The target was a helix-turn-helix domain-containing protein from Alphaproteobacteria, possibly just one domain of it, and the binder was an antibody Fv.

Target sequence: MTLRSNLMTALRHEVKRWNVTQAEAAARLGISQPRLNKLVKGRFNEFRLDTLAELASKAGLTLRMTIAAPKPPPKKKRAAEKTPVAA

Starting design: VH: QVQLVQSGAEVKKPGSSVKVSCKASGGTFSEHIYSWVRQAPGQGLEWMGWILLVFRKRNYAQKFQGRVIITADESSNTAYMELNSLKSEDTAVYYCAKGADLDVKVGPGIDGVLLVIWGQGTMVTVSS VL: DIVLTQTPLSLPVSLGDQASISCRSSQSLLNSDGNTYLHWYLQKPGQSPKLLIYKVSNRYSGVPDRFSGSGSGTDFTLKISRVEAEDLGVYFCSQDSEGGTTTFGAGTKLELK

This is the structural model for those sequences.
Amino acid sequence: MTLRSNLMTALRHEVKRWNVTQAEAAARLGISQPRLNKLVKGRFNEFRLDTLAELASKAGLTLRMTIAAPKPPPKKKRAAEKTPVAA
Amino acid sequence: QVQLVQSGAEVKKPGSSVKVSCKASGGTFSEHIYSWVRQAPGQGLEWMGWILLVFRKRNYAQKFQGRVIITADESSNTAYMELNSLKSEDTAVYYCAKGADLDVKVGPGIDGVLLVIWGQGTMVTVSS
Amino acid sequence: DIVLTQTPLSLPVSLGDQASISCRSSQSLLNSDGNTYLHWYLQKPGQSPKLLIYKVSNRYSGVPDRFSGSGSGTDFTLKISRVEAEDLGVYFCSQDSEGGTTTFGAGTKLELK
Repeated sequence: MTLRSNLMTALRHEVKRWNVTQAEAAARLGISQPRLNKLVKGRFNEFRLDTLAELASKAGLTLRMTIAAPKPPPKKKRAAEKTPVAA
Repeated sequence: QVQLVQSGAEVKKPGSSVKVSCKASGGTFSEHIYSWVRQAPGQGLEWMGWILLVFRKRNYAQKFQGRVIITADESSNTAYMELNSLKSEDTAVYYCAKGADLDVKVGPGIDGVLLVIWGQGTMVTVSS
Repeated sequence: DIVLTQTPLSLPVSLGDQASISCRSSQSLLNSDGNTYLHWYLQKPGQSPKLLIYKVSNRYSGVPDRFSGSGSGTDFTLKISRVEAEDLGVYFCSQDSEGGTTTFGAGTKLELK
């Protein structure tokens, strides 16, 4: 997970938690309502990381440390498999 | 596989300033906390502060507040620590360190920083 | 400021011994998120410190399983089950529970008898 993706997810969740109109949410974040709509729809490729950080700060979000577990091997595409017959 | 490469040793006179650089290899420089820690000869570790560029946040140990300035340049992936009004007691090895990956939380403050990757250290000698 | 007190300050050992290092905090390090941000570093002679253990008991990548961390609240312990020559150096505990500020213990020098 990248920080950009995590910021976007957290922002969308926080805006939803506010339970206000998109106009009010946009005002709280200091952005246009069309821009807010892109945020809510998860269009994260349309937001620069520094913009997301500014919005996160306005939304009262901050950070905690994490250390990723070792990445598991990629799962191979599964061939059709037969379901075992229970005894 | 991130490496932190610091600038070379410096000899300074009391009352002057020093600026140590710390160049990070790899991407995502602005997304990580870069901390500065020093170690006087034969002594323990002393945290000075950190910077998180993407949030434009800095945090300084109270002891160094007013004398330390920590900055960063995203275009060169380099963090800097400047210490002013040097005294002989400031003779130390200065380390930069990269923090852990960060996740987002609700509420104030940053929970945990950690010093995961360390630079090689920069000796700063303050003598008349 | 949170003060970390390490004991002993010097720990002479023979290779193969079990070693135990204590770190005591002036206040609880239990964060409101349920985590305890207490970490251990090793500084071998002539080297930069390196991360060993994070959040009390988690070994960092590449750290041998002879290293273990434990504790809660204010009392923490680092144990080495069988000391090897490569384990010699100074061990520091640290915390960064309070607003991202960091403090270190004074260090414990693990050295041969």

The starting design lay with CDR-H3 along the target's strand, pairing backbone to backbone between G60 and T66. VH V104 reached toward the target's N6, L7 and A10, while VH F55 in CDR-H2 rested against its A53 and L63. VH R56 formed a salt bridge with the target's E54, and VL D33 formed one with its R64.

All structures and binding outcomes here were predicted by computer, not measured. Numbering runs sequentially along each chain, without an antibody scheme. Each mutant was made from, and compared with, the best design so far, called the incumbent.

## Mutant 1: CDR-H3 and CDR-L1

After VH L102I, D103E and D111V with VL Y37N, predicted affinity for the target improved greatly. The pose shifted along the target's strand: VH 102 moved from L63 to M65, and VH 103 traded backbone pairing with R64 for T66, also reaching A68. VH V111 lost the aspartate's backbone bonds and only grazed M65, while VL N37 gave up the tyrosine's contact there and brushed I67.

VH F55 and K57 now met the target's M65, and VH A100 reached P70, although VH V104 left A10 and L61. The new register probably covered the methionine better, but no one swap could be credited. All four were carried forward.

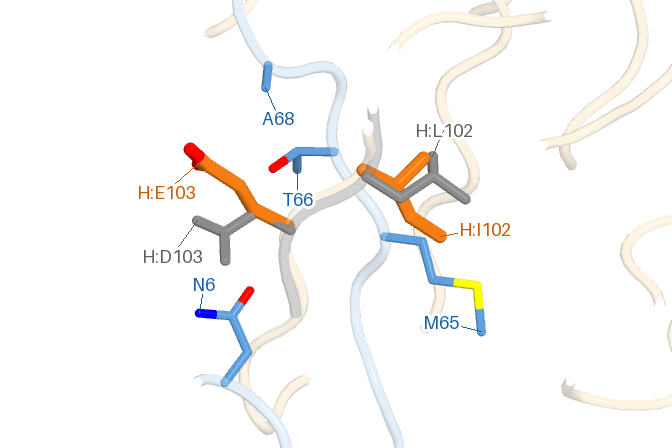
VH D103E and L102I near the target's N6, M65, T66 and A68, with the old binder laid onto the new pose, old side chains gray, new ones orange and target residues blue. These views use one predicted model apiece and draw its polar contacts as dashes; the description keeps to bonds found in a majority of the models.

## Mutant 2: CDR-H2 and CDR-H3

The set VH L52I, F55M, K105Y and P108Q fell far below the incumbent in predicted binding. It could not be placed reliably, so its contacts were unknown. VH F55 had spanned the target's L7, A53, L63 and M65, and VH K105 had paired with R64's backbone; VH L52 and P108 had made only glancing contact. A flexible methionine may have covered that hydrophobic patch less well than a ring.

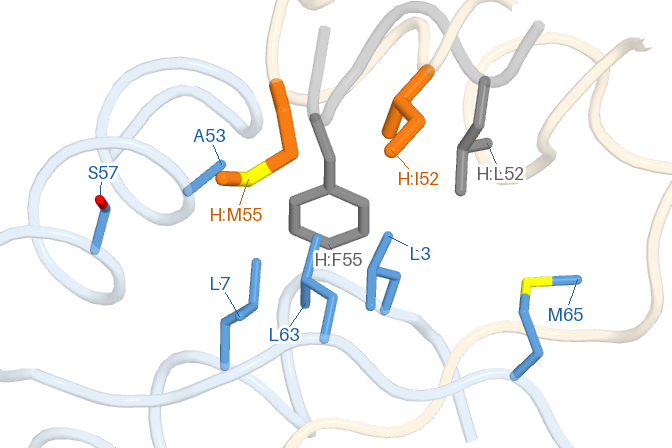
VH F55M and L52I near the target's L3, L7, A53, L63 and M65.

## Mutant 3: VH 52, 57, 108 and 113

As a result of VH L52V, K57D, P108I and V113P, much predicted affinity was lost. No dependable pose emerged. Of the old residues, only VH K57 had pressed against the target, at M65, which a short acid would cover poorly. Removing one proline and adding another could also have reshaped CDR-H3.

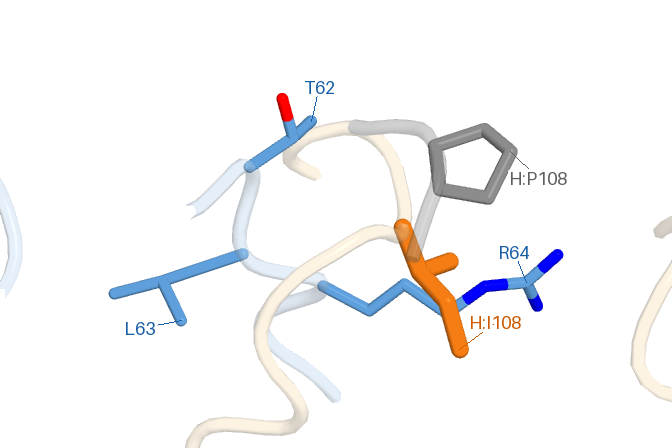
VH P108I near the target's T62, L63 and R64, with the mutant laid onto the incumbent's pose.

## Mutant 4: CDR-L1 and CDR-L3

With VL N31D and D96T, the binder was predicted to outperform the incumbent. VL N31 had made no lasting contact, whereas the aspartate formed a salt bridge with the target's R64. VL D96 had brushed I67, and the threonine stayed clear.

Elsewhere, VH Q1, L52 and K105 gained contact with the target's P74, M65 and R64 respectively, while VH V106 left A10 and VH I110 lost its backbone bond to M65. Extra negative charge beside the arginine was the likeliest benefit, though it was not tested alone. This mutant became the incumbent.

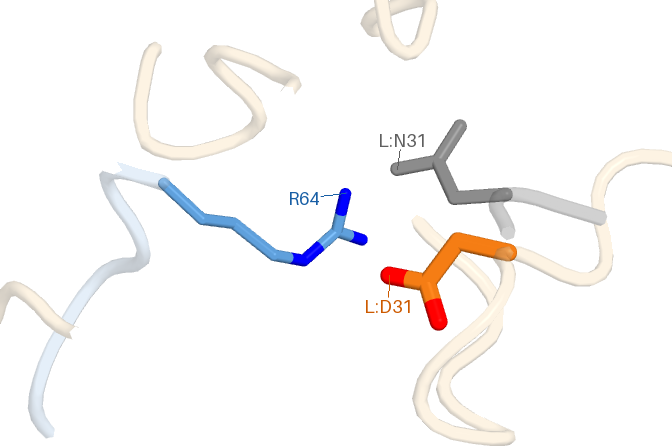
VL N31D beside the target's R64.

## Mutant 5: VH 102 and 105

The VH I102F and K105G mutant was predicted to engage the target less strongly than the incumbent. The phenylalanine kept the target's M65 and added L3, but VH F55 lost L3, and contacts with P70 and P74 dropped away. Glycine preserved the backbone bond to R64 and removed a nearby positive charge, at the price of the lysine's packing. Lost packing and a looser loop may have outweighed that electrostatic relief.

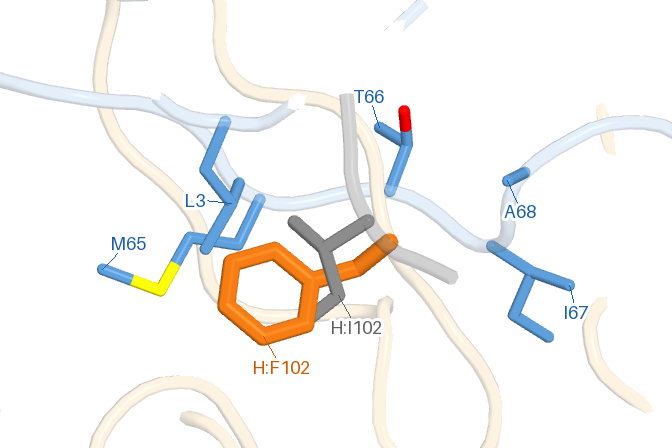
VH I102F near the target's L3, M65, T66, I67 and A68.

## Mutant 6: swaps in both chains

For VH F55V and E103N with VL D33A and S61H, predicted binding was far weaker than the incumbent's. VH V55 merely brushed the target's A53, abandoning L3, L7, L63 and M65, and VL A33 could not keep the salt bridge to R64. VH K57 and V104 also lost M65. VH N103 retained the glutamate's contacts and VL H61 added P73, so the lost ring and charge were the likelier causes.

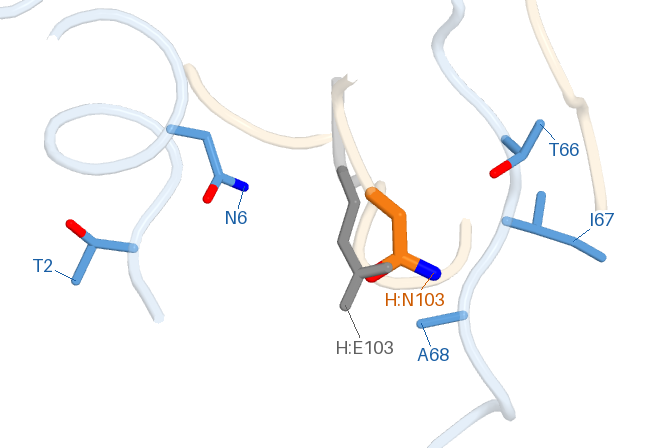
VH E103N near the target's N6, T66, I67 and A68.

## Mutant 7: VH 104 and 105

Predicted affinity after VH V104L and K105E was sharply reduced. The glutamate turned a like-charge approach to the target's R64 into a salt bridge, and the leucine added L63 to the valine's contacts. However, the backbone bond from VH 104 to N6 disappeared, as did VH F55's contact with L3, VH L52's with M65 and VH G107's pairing with L63. The larger leucine may have unsettled its neighbors.

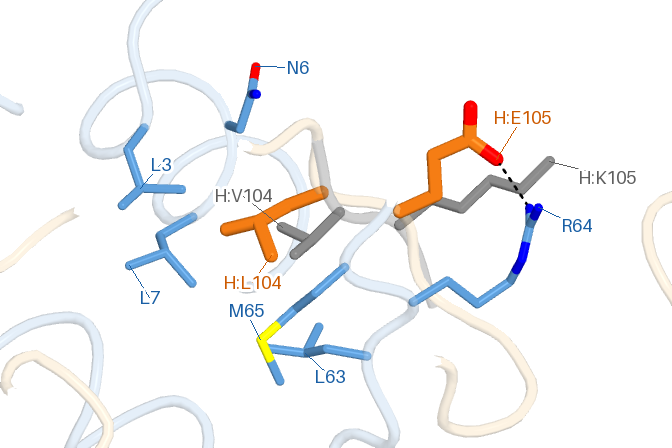
VH V104L and K105E near the target's L3, N6, L7, L63, R64 and M65.

## Mutant 8: the CDR-H3 glycines

The pair VH G107V and G112E stood far behind the incumbent in predicted binding. Its position on the target was uncertain. VH G107 had made backbone bonds with the target's T62, L63 and R64, and VH G112 had skimmed M65 to I67. Glycine allows close approach and unusual backbone angles, either of which a side chain could have prevented.

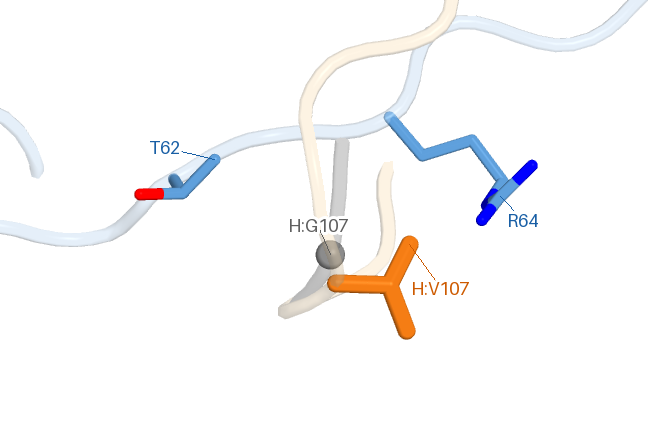
VH G107V near the target's T62 and R64.

## Mutant 9: VH 55 and 104

VH F55I and V104E brought a large loss of predicted affinity. The complex could not be modelled with confidence. Both original residues had lain against the target's L3, L7 and M65, so shrinking one and charging the other probably spoiled a shared hydrophobic contact.

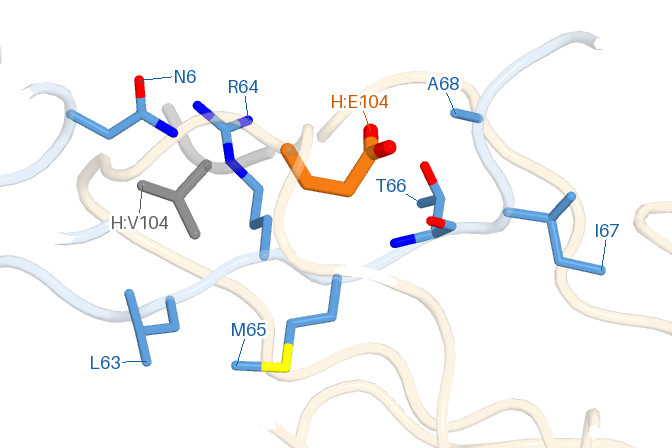
VH V104E near the target's N6 and L63 to A68.

## Mutant 10: VH 104 and VL 98

Carrying VH V104Y and VL E98Y, the binder was predicted to underperform the incumbent by a wide margin. No trustworthy pose was found. Tyrosine may have been too bulky for the valine's place among the target's L3, N6, L7 and M65, and at VL 98 it removed the charge that had paired with R64.

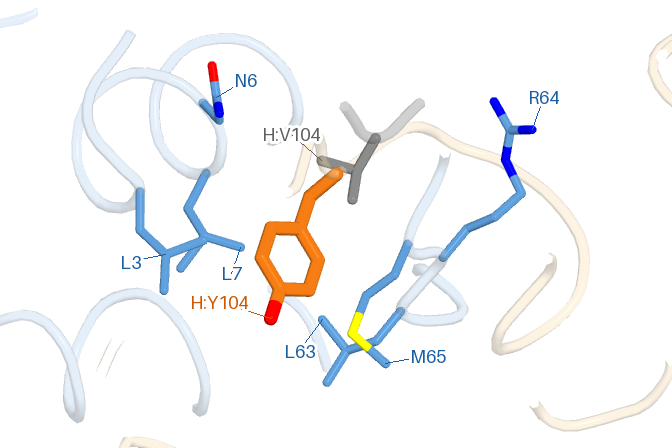
VH V104Y near the target's L3, N6, L7, L63 and M65.

## Mutant 11: VH 102 and VL 54

The VH I102K and VL Y54T mutant was expected to engage the target far less strongly than the incumbent. Its placement remained unresolved. VH I102 had lain against the target's M65, an unpromising partner for a charge. The framework residue VL Y54 had met P70, and threonine probably could not replace an aromatic face against proline.

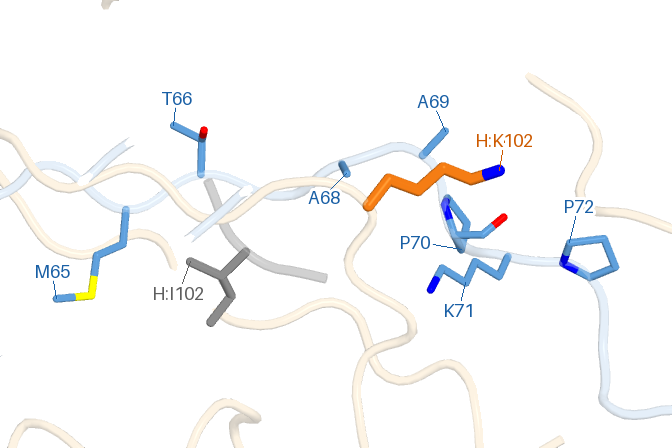
VH I102K near the target's M65, T66 and A68 to P72, with the mutant laid onto the incumbent's pose.

## Mutant 12: VH 111 and VL 61

With VH V111Q and VL S61D, computed binding was much weaker than the incumbent's. The glutamine kept the valine's backbone bond to the target's M65 and its contact with T66, and added packing and a hydrogen bond at I67. VL D61 still met P72. VH Q1 lost P74, VH A100 lost P70 and VH G107 lost its L63 pairing, but VL Y54 and K55 gained contacts. These exchanges did not clearly explain so large a fall.

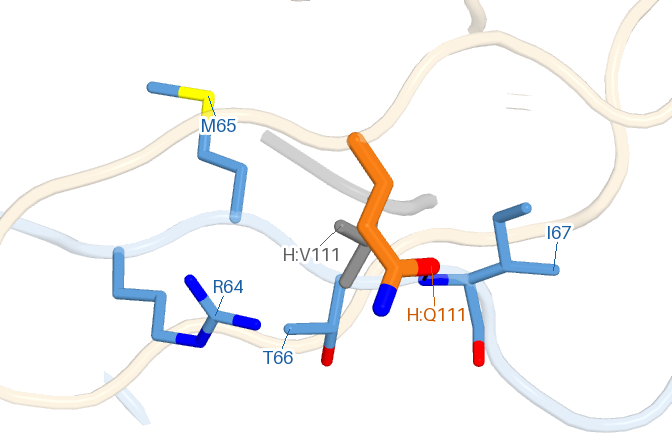
VH V111Q near the target's R64, M65, T66 and I67.

## Mutant 13: VH 102 and 104

After VH I102F and V104L, predicted affinity dropped steeply. The leucine kept all the valine's contacts, this time including the bond to the target's N6. The phenylalanine again added L3, and VH F55 again lost it. That loss had accompanied each swap in mutants 5 and 7, suggesting crowding near L3, though the contacts changed little for such a drop.

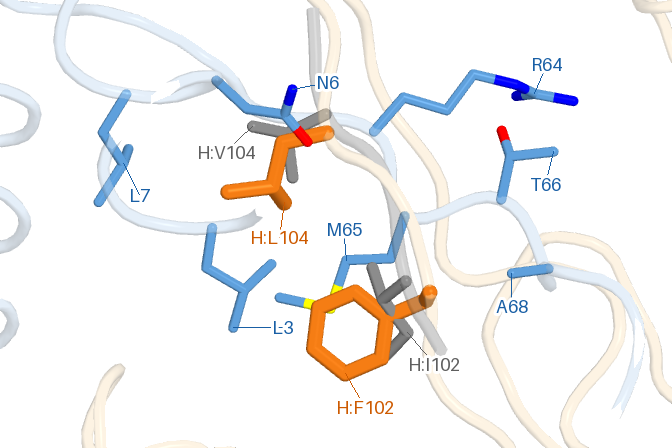
VH V104L and I102F near the target's L3, N6, L7 and M65.

## Mutant 14: four CDRs

The set VH H32N, L52N and A100I with VL G99S trailed the incumbent by far in predicted binding. It yielded no reliable complex. VH H32 and VL G99 had not contacted the target consistently. Asparagine put a polar group where VH L52 had met the target's M65, and isoleucine may have overfilled the alanine's space beside I67 and P70.

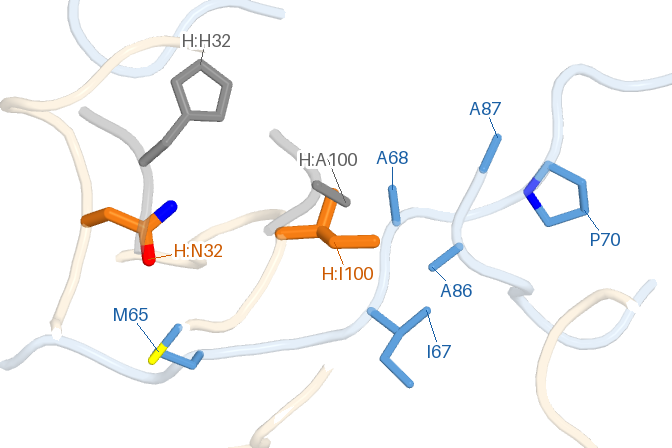
VH A100I and H32N near the target's M65, I67, A68 and P70.

## Mutant 15: VH 55 and 111

With VH F55I and V111I, predicted affinity was largely lost. Of the phenylalanine's contacts, VH I55 kept only the target's M65. VH I111 lost the backbone bond to M65 and the contact with T66, and VH K57 and V104 also came off M65. Staying hydrophobic was apparently insufficient without the matching shape.

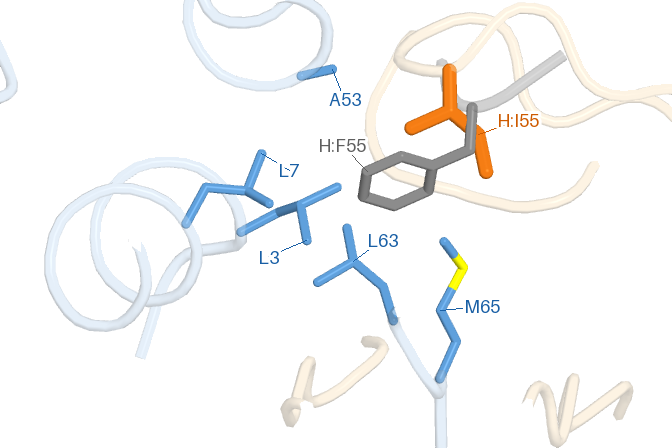
VH F55I near the target's L3, L7, A53, L63 and M65.

## Mutant 16: VH 55 and 108

Given VH F55W and P108Y, the binder was predicted to fall well short of the incumbent. Tryptophan kept the target's L7, A53, L63 and M65 but missed L3. The tyrosine retained the backbone bond to R64 and added T62. The contacts explained little; a poorer ring fit or the loss of proline's rigidity could have contributed.

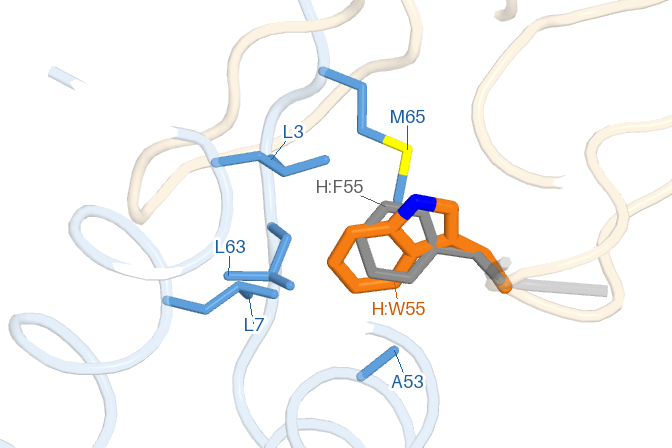
VH F55W near the target's L3, L7, A53, L63 and M65.

## Mutant 17: along CDR-H3

The VH K105W, V111L, G112V and V116I mutant was predicted to hold the target far more weakly than the incumbent. No pose was convincing. VH K105 and V111 had paired with the backbone of the target's R64 and M65, VH G112 had skimmed the strand and VH V116 had met P70. Every swap added bulk, which may have kept the backbones apart.

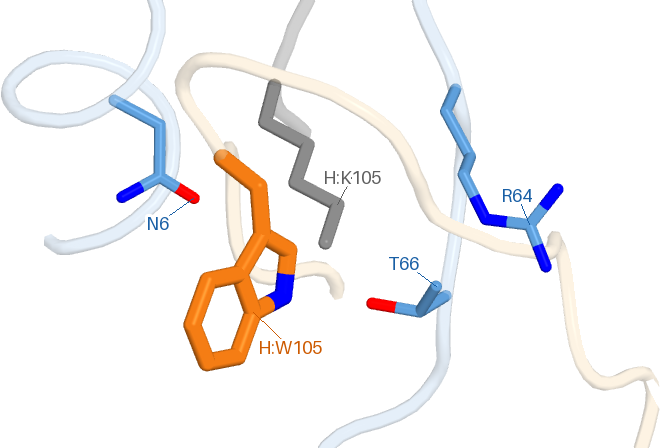
VH K105W near the target's N6, R64 and T66, with the mutant laid onto the incumbent's pose.

## Mutant 18: beside the target's prolines

For VH A100Y and L114F with VL K55I and S61I, expected binding was far below the incumbent's. The pose was again unreliable. VH A100 and L114 had shared the target's I67 and P70, with VL K55 against I67 and VL S61 against P72. Two new rings may have overcrowded that space.

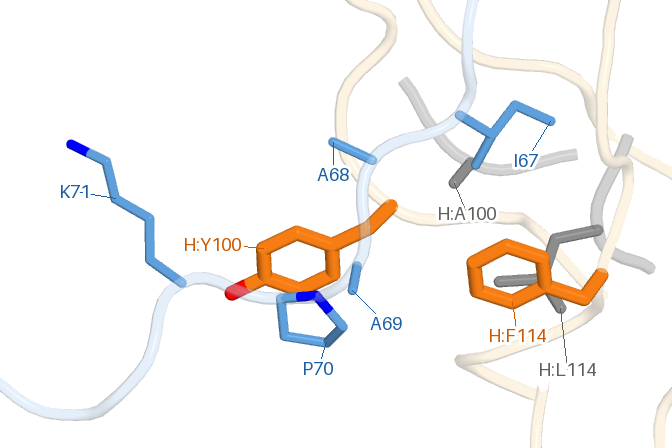
VH A100Y and L114F near the target's I67, A68, A69, P70 and K71.

## The overall best

Mutant 4 was the best design, carrying VH L102I, D103E and D111V and VL N31D, Y37N and D96T. It was predicted to bind far better than the starting design, with a moderately confident interface.

Final design: VH: QVQLVQSGAEVKKPGSSVKVSCKASGGTFSEHIYSWVRQAPGQGLEWMGWILLVFRKRNYAQKFQGRVIITADESSNTAYMELNSLKSEDTAVYYCAKGADIEVKVGPGIVGVLLVIWGQGTMVTVSS VL: DIVLTQTPLSLPVSLGDQASISCRSSQSLLDSDGNTNLHWYLQKPGQSPKLLIYKVSNRYSGVPDRFSGSGSGTDFTLKISRVEAEDLGVYFCSQTSEGGTTTFGAGTKLELK

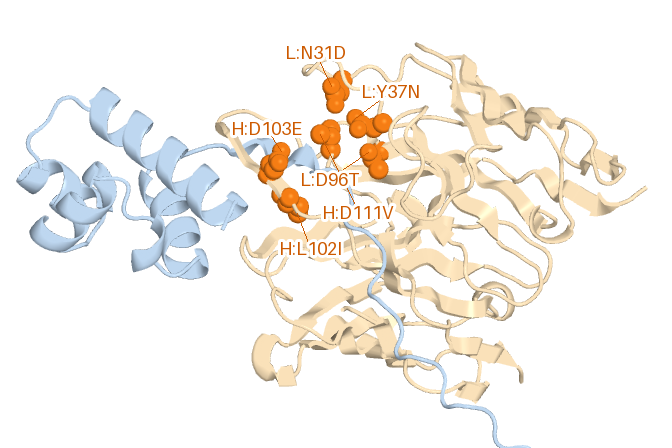
The whole final complex, with the target pale blue, the binder pale orange and side chains that differ from the start as orange spheres.

## What the target wanted

The predictions favored a CDR-H3 paired backbone to backbone with the target's T62 to A68, through VH D101, E103, K105, G107, G109 and V111. They favored hydrophobic cover for M65 and the neighboring helical face at L3, L7 and A53: phenylalanine at VH 55, compact branched residues at VH 102 and 104, and leucine at VH 52.

The target's R64 was best served by acids at VL 31, 33 and 98. Its I67 and proline-rich tail were met by a small VH A100, aliphatic VH L114 and V116, and tyrosines at VL 54 and 60.

Swaps always came in groups, so preferences at single positions remained inferences. On that footing, the predictions argued against replacing VH F55, adding bulk or charge at VH 102 and 104, disturbing CDR-H3's glycines and proline, or removing the VL acids around the target's R64.